# Side-chain changes in a nanobody against a Paracoccus DUF3077 protein

A glycine, the one residue without a side chain, sits partway along a helix of the target, a DUF3077 domain-containing protein from Paracoccus. Aliphatic and acidic residues occupy the neighbouring turns.

Target sequence: MSYPFHPENIIKTDQPEEWAGSCSYLVGSLVRTAQLALENTGSGACTDEERISAAASTLEIAQALLGIVIDGTEALQAKAGAGLYRRDEE

The binder was a 120-residue nanobody (VHH) that began as: DVQLVESGGGLVQAGGSLGLSCAASGTTGYILPAGWYRQAPGKQREMVATSNSFGGTVYADSAKGRFTISRDNAKNTVYLQMNSLKPEDTAVYYCNYVILDRYGGYRRYWGQGTQVTVSS

Co-folded model of the target and the binder:
């Protein structure tokens, strides 16, 4: 299991703010999918070990996409002059 | 534990140059946005320059054309090259990272600060 993931290895872009919204949606879907897999014991389709491993791998992807959300959100805040990017002209 | 250590500050004559660096130490994950901020006595902390993991940069108006932020992701280090320094650049300079911590998720960390003093 490789950790941490690097966002630039997942989506090649020079404008992470263009991807932040979509990636946030994908993160939510991946997290929910992993949660449901972990709650679904006794299906018979795979072992508990296989199910847990699949959920863990899914969460690694979600974590990498969350990095893109963070970079993109900070870029938007910089453009807006918000948060830590507030301009000292006030 | 993650710790950010700034270095490269000091006393320099107006018109001179300084290079700052900021290295993350301890168990570290992936560095996303990183940046340099400064605070002069009696003033609020202000952004100087930021860099994201995709190579995008943002500079404060006061730094444009004089300061250059860069990063070396393999070394978890962010640099600020400051040229044409002026007395009004005198401040404590802080680095700031958002880091994916293996056990704590994504968190924002601040360095301890390094003093830059520009004499006229």
């Amino acid at each position: 299991m490789s950790y941490p993931f690097h966002p630039e290895n997942i989506i090649k872009t020079d404008q992470p703010e263009e991807w932040a919204g979509s990636c946030s949606y994908l993160v939510g879907s991946l997290v929910r999918t992993a949660q449901l897999a972990l709650e679904n014991t006794g299906s018979g389709a795979c072992t508990d070990e296989e199910r847990i491993s699949a959920a863990a791998s899914t969460l690694e992807i979600a974590q990498a996409l969350l990095g893109i959300v963070i970079d993109g959100t900070e870029a938007l805040q910089a453009k807006a002059g918000a948060g830590l990017y507030r301009r000292d002209e006030e | 534990d993650v710790q950010l250590v700034e270095s490269g500050g000091g006393l320099v004559q107006a018109g001179g140059s300084l290079g700052l660096s900021c290295a993350a130490s301890g168990t570290t994950g992936y560095i996303l946005p990183a940046g340099w901020y400064r605070q002069a006595p009696g003033k609020q902390r202000e952004m100087v320059a930021t860099s994201n993991s995709f190579g995008g940069t943002v500079y404060a108006d006061s730094a444009k054309g004089r300061f250059t932020i860069s990063r070396d992701n393999a070394k978890n280090t962010v640099y600020l090259q400051m040229n044409s320094l002026k007395p009004e650049d005198t401040a404590v300079y802080y680095c700031n990272y958002v880091i994916l911590d293996r056990y704590g998720g994504y968190r924002r960390y601040w360095g301890q600060g390094t003093q830059v003093t520009v004499s006229s």

Numbering runs sequentially along each chain and follows no antibody scheme. Every structure and binding outcome described here came from computation, with nothing measured. A script chose the changes to the binder, and each variant was made from and compared with the working design, the best one up to that point.

## Thr50→Val/Asp101→Trp

Thr50→Val/Asp101→Trp was predicted to diminish binding. The pair removed a hydroxyl from CDR2 and replaced a CDR3 carboxylate with an indole. Neither this variant nor the starting design could be placed reliably on the target, so contacts offered no explanation.

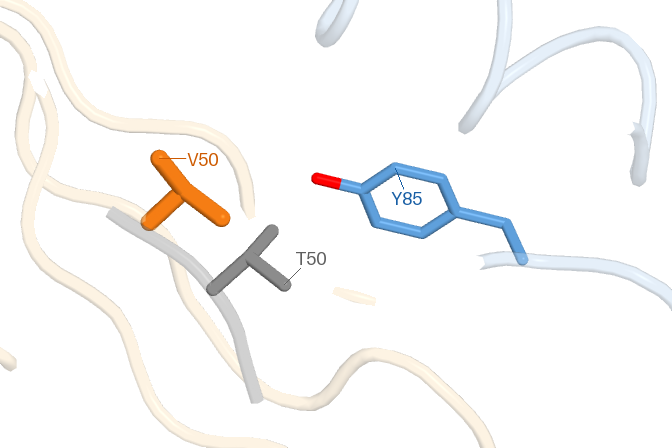
Thr50→Val near target Tyr85, with the old side chain in gray, the new one in orange and the target residue in blue. The close-ups each come from a single predicted structure, whose polar contacts are dashed; only those that persist from model to model count as bonds in the text.

## Tyr30→Ala/Leu32→Pro

Predicted affinity was lower with Tyr30→Ala/Leu32→Pro. CDR1 lost an aromatic ring and gained a backbone-restricting proline, but the binding geometry remained uncertain and the cause unclear. The starting sequence stayed the working design.

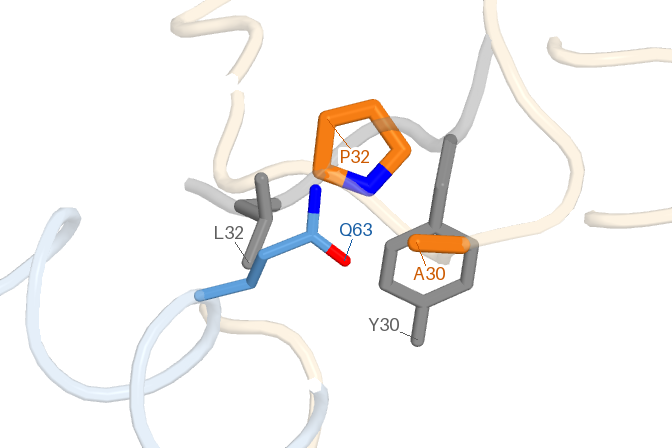
Tyr30→Ala/Leu32→Pro near target Gln63, with the old binder laid onto the new pose.

## Leu32→Arg/Asn52→Leu/Val58→Ile

Leu32→Arg/Asn52→Leu/Val58→Ile was predicted to boost binding greatly and became the working design. A defined interface appeared. In CDR1, Arg32 hydrogen-bonded to the backbone of target Gln63 and lay over Gly67 and Ile70 of the same helix. In CDR2, Leu52 rested against target Asp71 and Glu74, while Ile58 met target Ala78 and Tyr85.

The glycine probably left room for a long side chain to reach the helix backbone, and the two aliphatic residues may have buried more surface. No single change could be credited.

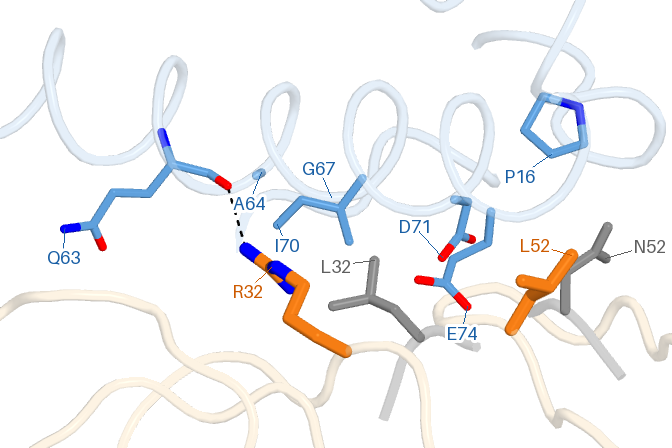
Leu32→Arg and Asn52→Leu with target Gln63, Gly67, Ile70, Asp71 and Glu74.

## Phe54→Tyr/Val98→Leu

With Phe54→Tyr/Val98→Leu, predicted affinity was higher, and both changes were carried forward. The CDR2 phenylalanine had sat among target Pro7, Glu8, Thr13, Gly67 and Ile68, its backbone bonded to target Asp71. Tyrosine kept these contacts and added hydrogen bonds from its hydroxyl to the backbone of target Ala64 and from its own backbone to target Thr13.

In CDR3, the longer Leu98 settled against target Ile70, which valine had only grazed. Either change, or both, could have accounted for the gain.

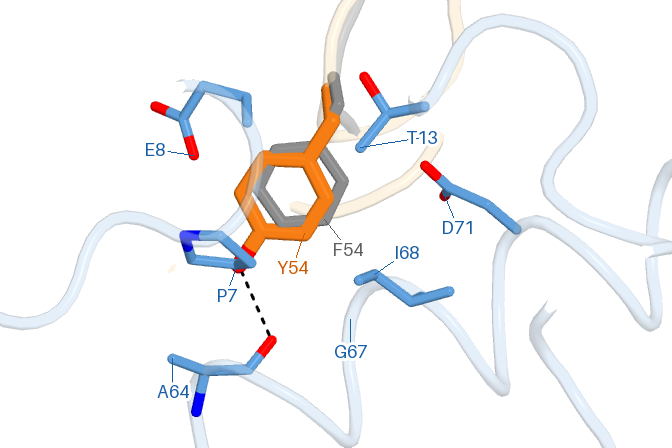
Phe54→Tyr among target Pro7, Glu8, Thr13, Ala64, Gly67, Ile68 and Asp71.

## Pro33→Val/Leu52→Ile

Pro33→Val/Leu52→Ile lowered predicted affinity. The CDR1 proline had touched target Ile70 and Glu74, whereas valine reached only the glutamate. Ile52 kept the partners of leucine.

Nearby, binder Arg32 traded its bond to the target backbone at Gln63 for one at Gly67 and gained a salt bridge with target Asp71, while binder Ser53 lost its side-chain bond to that aspartate. The new polar contacts apparently did not make up for the original fit.

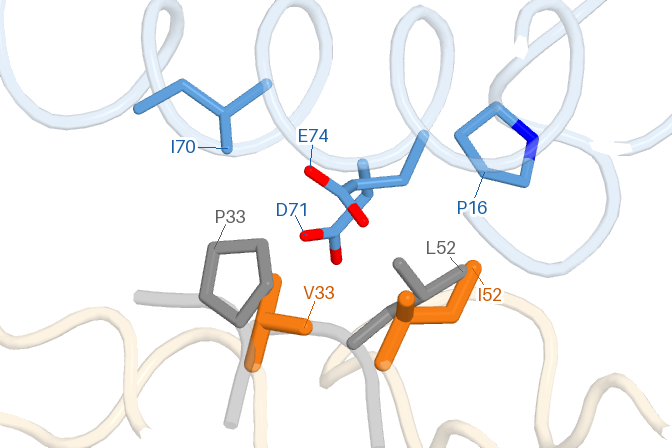
Leu52→Ile and Pro33→Val with target Pro16, Ile70, Asp71 and Glu74.

## Pro33→Thr/Ile58→Val

Pro33→Thr/Ile58→Val was predicted to diminish binding. Thr33 also missed target Ile70. Val58, one carbon smaller than isoleucine, touched target Ala75 in place of Glu74, Ala78 and Tyr85. Binder Thr50 and Trp110 lost their respective interactions with target Tyr85 and Leu84, suggesting a looser hold on the loop beyond the helix.

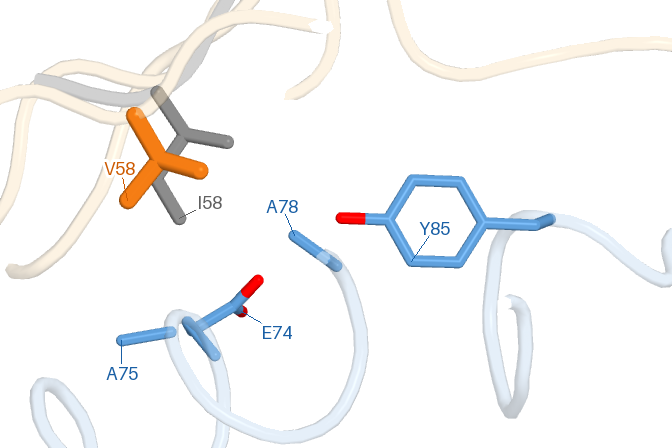
Ile58→Val with target Glu74, Ala75, Ala78 and Tyr85.

## Tyr30→Asp/Leu98→Thr/Arg108→Gln

Predicted affinity was much lower with Tyr30→Asp/Leu98→Thr/Arg108→Gln. Tyr30 had leaned on target Gln63 and Leu98 on target Ile70, while Arg108 in CDR3 had formed a salt bridge with target Glu74 and touched target Leu84. None of the shorter replacements held a steady contact, so lost packing and lost charge pairing may both have contributed.

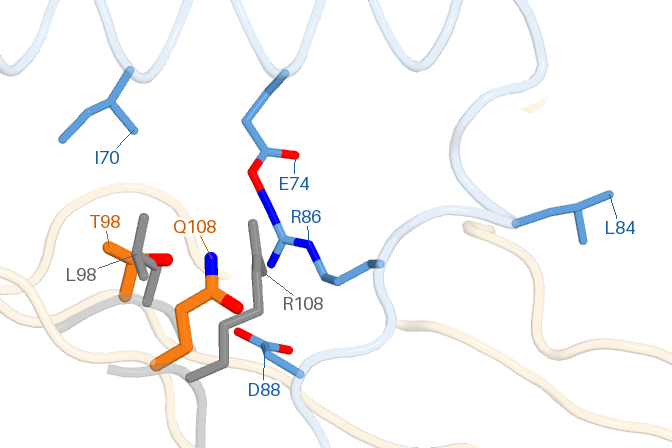
Arg108→Gln and Leu98→Thr with target Ile70, Glu74, Leu84, Arg86 and Asp88.

## Pro33→Ser

Pro33→Ser alone was predicted to diminish binding sharply. Serine lost target Ile70 and only brushed target Glu74. The nanobody shifted, separating its Ile58 from target Tyr85 and breaking the bond between its Tyr106 and target Gln63. Valine, threonine and serine had now all missed target Ile70, suggesting that the proline ring supplied both nonpolar contact and a suitable loop shape.

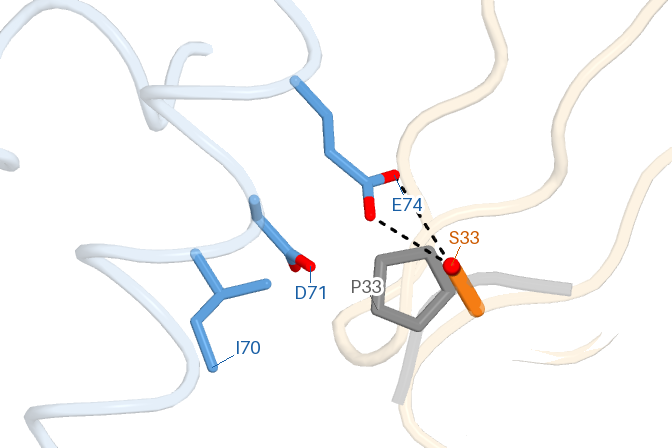
Pro33→Ser with target Ile70, Asp71 and Glu74.

## Ser53→Arg/Tyr54→Ser/Tyr106→Leu

Ser53→Arg/Tyr54→Ser/Tyr106→Leu gave far lower predicted affinity and no dependable binding geometry. Ser53 in CDR2 had bonded to target Asp71 through both backbone and hydroxyl, a close approach that arginine may have been too large to keep. The variant also removed the Tyr54 ring and CDR3 Tyr106, which had bonded to target Gln63 and covered target Leu66 and Ile70.

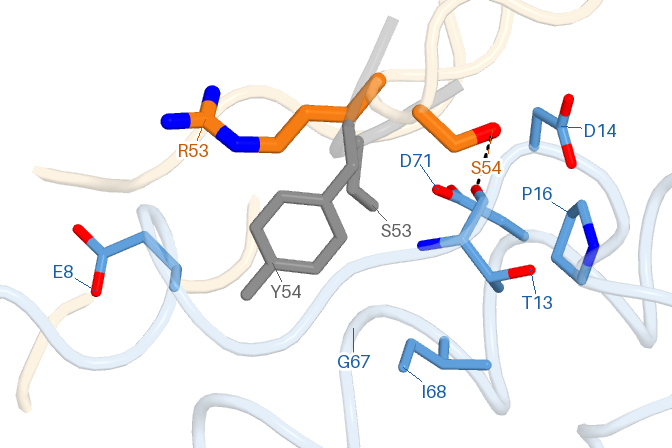
Tyr54→Ser and Ser53→Arg with target Glu8, Thr13, Gly67, Ile68 and Asp71.

## Thr50→Tyr/Ser53→Asn/Tyr54→Asn

Thr50→Tyr/Ser53→Asn/Tyr54→Asn was predicted to diminish binding severely, leaving the nanobody's placement uncertain. The small hydroxyl residues that had bonded to target Tyr85 and Asp71 both became bulkier. Asparagine at position 54 remained capable of hydrogen bonding but presumably could not fill the space of a ring.

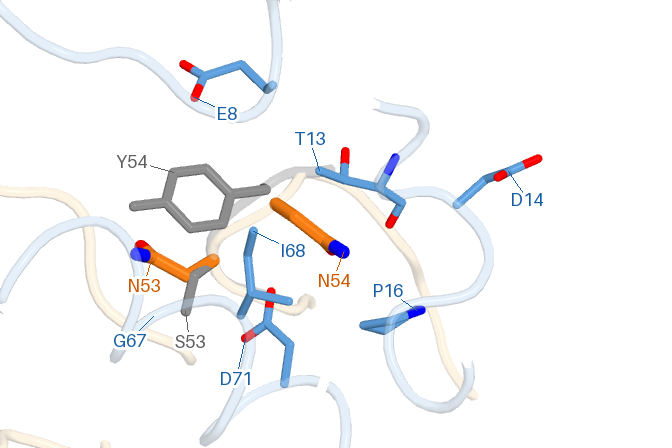
Tyr54→Asn and Ser53→Asn, laid onto the earlier design's pose, near target Glu8, Thr13, Gly67, Ile68 and Asp71.

## Arg107→Ser

Arg107→Ser was predicted to boost binding and entered the working design. Neither residue at this CDR3 position made a lasting target contact, although binder Ser53 newly rested against target Gly67. Removing a long, charged side chain may have helped the loop settle, but the contacts did not establish a cause.

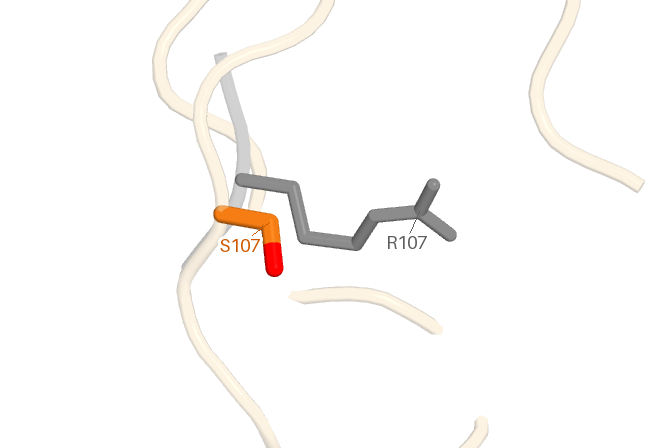
Arg107→Ser, with no target residue close enough to be drawn.

## Pro33→Ala/Ser53→Trp/Leu98→Thr

With Pro33→Ala/Ser53→Trp/Leu98→Thr, predicted affinity was far lower and no reliable complex emerged. Two nonpolar partners of target Ile70 were trimmed at once. Tryptophan probably also crowded the space beside target Gly67 and Asp71, though these effects could not be separated.

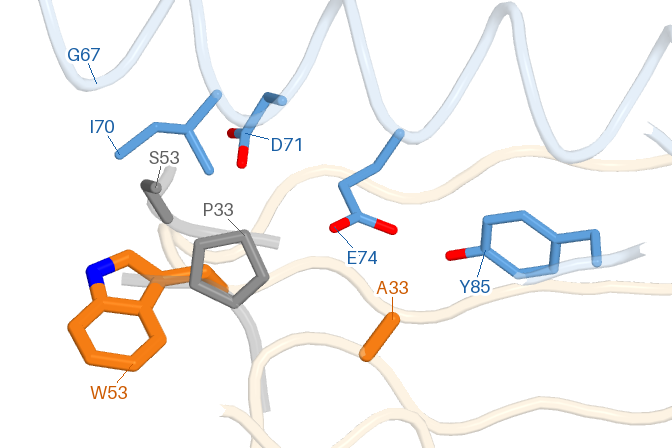
Ser53→Trp and Pro33→Ala with target Gly67, Ile70, Asp71, Glu74 and Tyr85.

## Arg32→Phe

Arg32→Phe was predicted to diminish binding greatly. The ring covered target Gly67 and Ile70 but could not reproduce arginine's hydrogen bond to the backbone of target Gln63. Binder Ser53 also lost contact with the glycine. Nonpolar coverage therefore seemed insufficient here, and arginine's charge may also have suited this acidic helix.

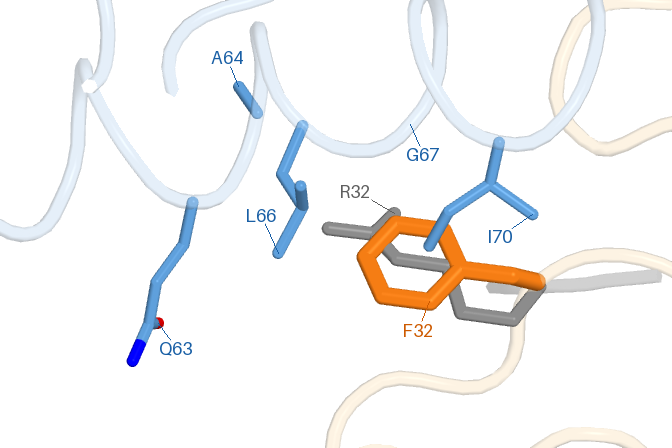
Arg32→Phe with target Gln63, Ala64, Leu66, Gly67 and Ile70.

## Arg32→Asn/Pro33→Arg/Ser53→Asn

Arg32→Asn/Pro33→Arg/Ser53→Asn left predicted affinity much lower and the interface undefined. Asn32 was probably too short to reach the backbone of target Gln63. The variant also put a long, charged residue where proline had met target Ile70, and removed the serine hydroxyl that had bonded to target Asp71.

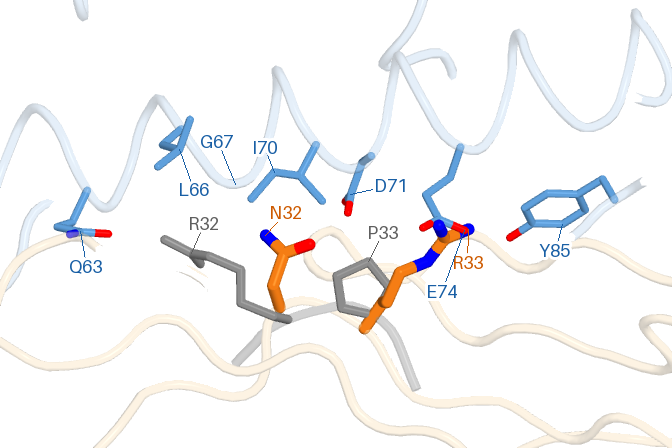
Pro33→Arg and Arg32→Asn, laid onto the earlier design's pose, near target Gln63, Gly67, Ile70, Asp71 and Glu74.

## Ile58→Asp

Ile58→Asp was predicted to diminish binding steeply, and by itself left the nanobody without a trustworthy placement. Isoleucine had nestled among target Glu74, Ala78 and Tyr85. A carboxylate there would probably be costly to bury and be repelled by the glutamate.

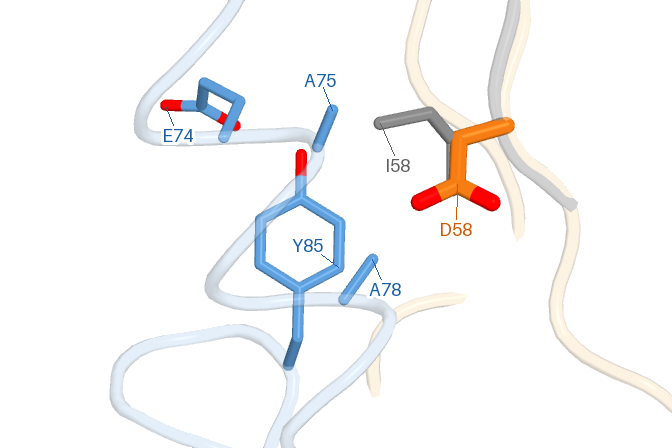
Ile58→Asp, laid onto the earlier design's pose, with target Glu74, Ala75, Ala78 and Tyr85.

## Tyr30→Leu/Tyr54→Asn

Predicted affinity was far lower for Tyr30→Leu/Tyr54→Asn, whose orientation on the target was unresolved. Tyr30 had touched only target Gln63, whereas Tyr54 had bridged the helix and the target's N-terminal segment. Losing the latter ring seemed the likelier cause, although that change was never tested alone.

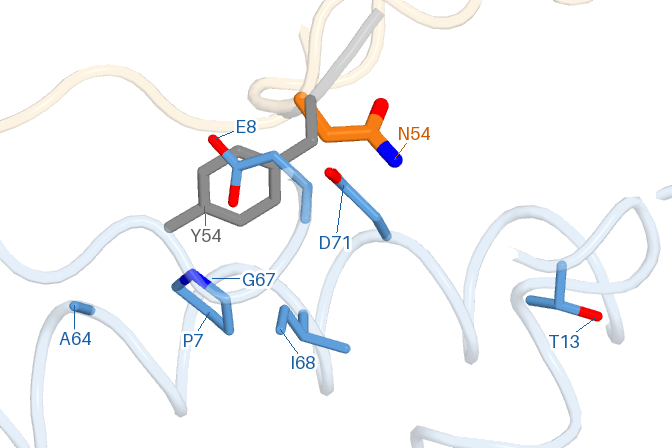
Tyr54→Asn among target Pro7, Glu8, Thr13, Ala64, Gly67, Ile68 and Asp71.

## Thr50→Arg/Ile58→Gly/Leu98→Met

Thr50→Arg/Ile58→Gly/Leu98→Met was predicted to diminish binding heavily, and no clear docking geometry remained. Two partners of target Tyr85, the Thr50 hydroxyl and the Ile58 side chain, disappeared together. Methionine opposite target Ile70 was chemically the mildest change, but its share was unknown.

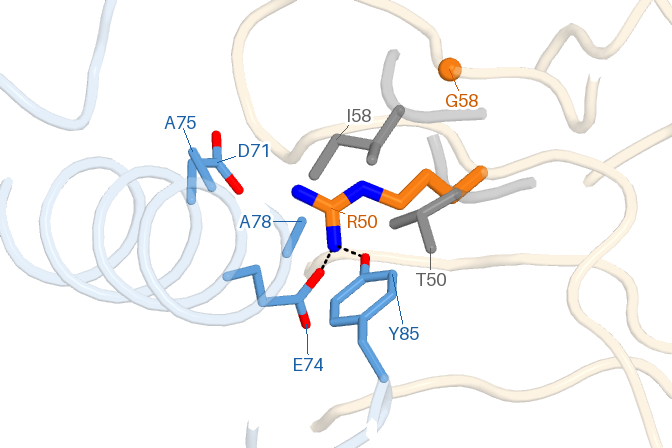
Thr50→Arg and Ile58→Gly with target Asp71, Glu74, Ala75, Ala78 and Tyr85.

## Tyr30→Asp

Tyr30→Asp lowered predicted affinity. Aspartate gave up the ring's contact with target Gln63 and may have been disfavored by nearby target Glu60. Binder Thr50 and Tyr54 gained contacts, while binder Ser53 left target Gly67. The penalty was milder than for Tyr30→Asp/Leu98→Thr/Arg108→Gln, suggesting that one or both of those CDR3 changes had added to the earlier loss.

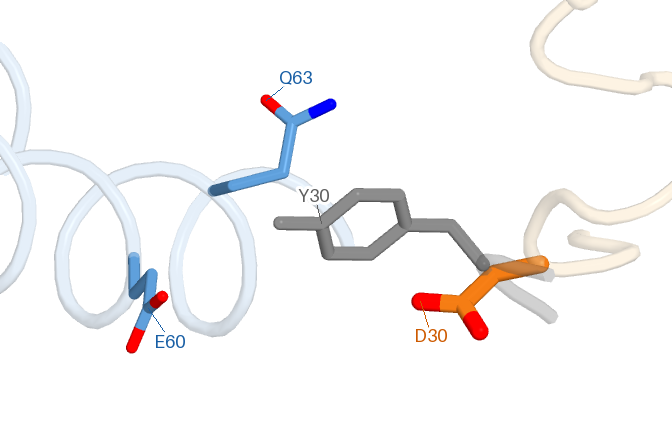
Tyr30→Asp with target Glu60 and Gln63.

## Thr28→Ser

Thr28→Ser left predicted affinity essentially unchanged and was not carried forward. Neither side chain at this CDR1 position engaged the target steadily, so the methyl group appeared dispensable.

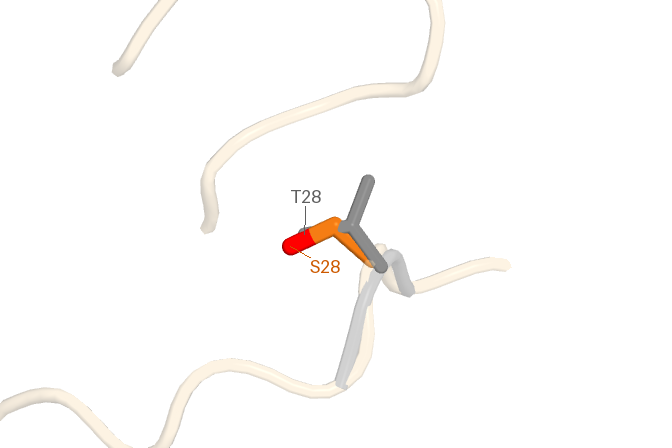
Thr28→Ser, with no target residue near enough to be shown.

## The resulting design

The best design overall carried Leu32→Arg/Asn52→Leu/Phe54→Tyr/Val58→Ile/Val98→Leu/Arg107→Ser. Its predicted affinity was far higher than that of the starting design, and its interface was modelled with moderate confidence.

Final sequence: DVQLVESGGGLVQAGGSLGLSCAASGTTGYIRPAGWYRQAPGKQREMVATSLSYGGTIYADSAKGRFTISRDNAKNTVYLQMNSLKPEDTAVYYCNYLILDRYGGYSRYWGQGTQVTVSS

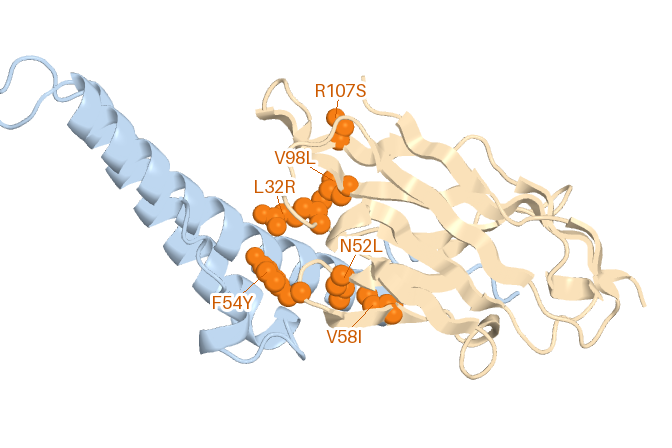
The whole final complex, with the target in pale blue, the binder in pale orange and side chains that differ from the start as orange spheres.

## What the predictions favored

The predictions favored a binder that followed the target helix from Gln63 to Ala78. Single changes gave the clearest support to three binder residues: Arg32, a long hydrogen-bond donor reaching over target Gly67 to the backbone; Pro33, a compact ring against target Ile70 and Glu74; and Ile58, an aliphatic group beside target Ala78 and Tyr85. Binder Tyr30 made a smaller contribution at target Gln63, and serine was preferred to arginine at the non-contacting position 107.

Evidence from combined changes was less direct. It favored an aromatic Tyr54 between the helix and the target's N-terminal segment, a small Ser53 bonded to target Asp71 with Leu52 alongside, and a Thr50 hydroxyl for target Tyr85. In CDR3, Leu98 and Tyr106 covered target Ile70, and Arg108 paired with target Glu74. Binder framework residues Tyr37, Met47 and Trp110 met the target's Leu84–Tyr85 loop but were never varied.

The predictions argued against replacing binder Pro33, exchanging Arg32 for a purely nonpolar ring, or placing an acid at position 58 or 30. Variants that enlarged positions 50 or 53, removed the ring at 54 or shortened 58 also fared poorly, always alongside other changes.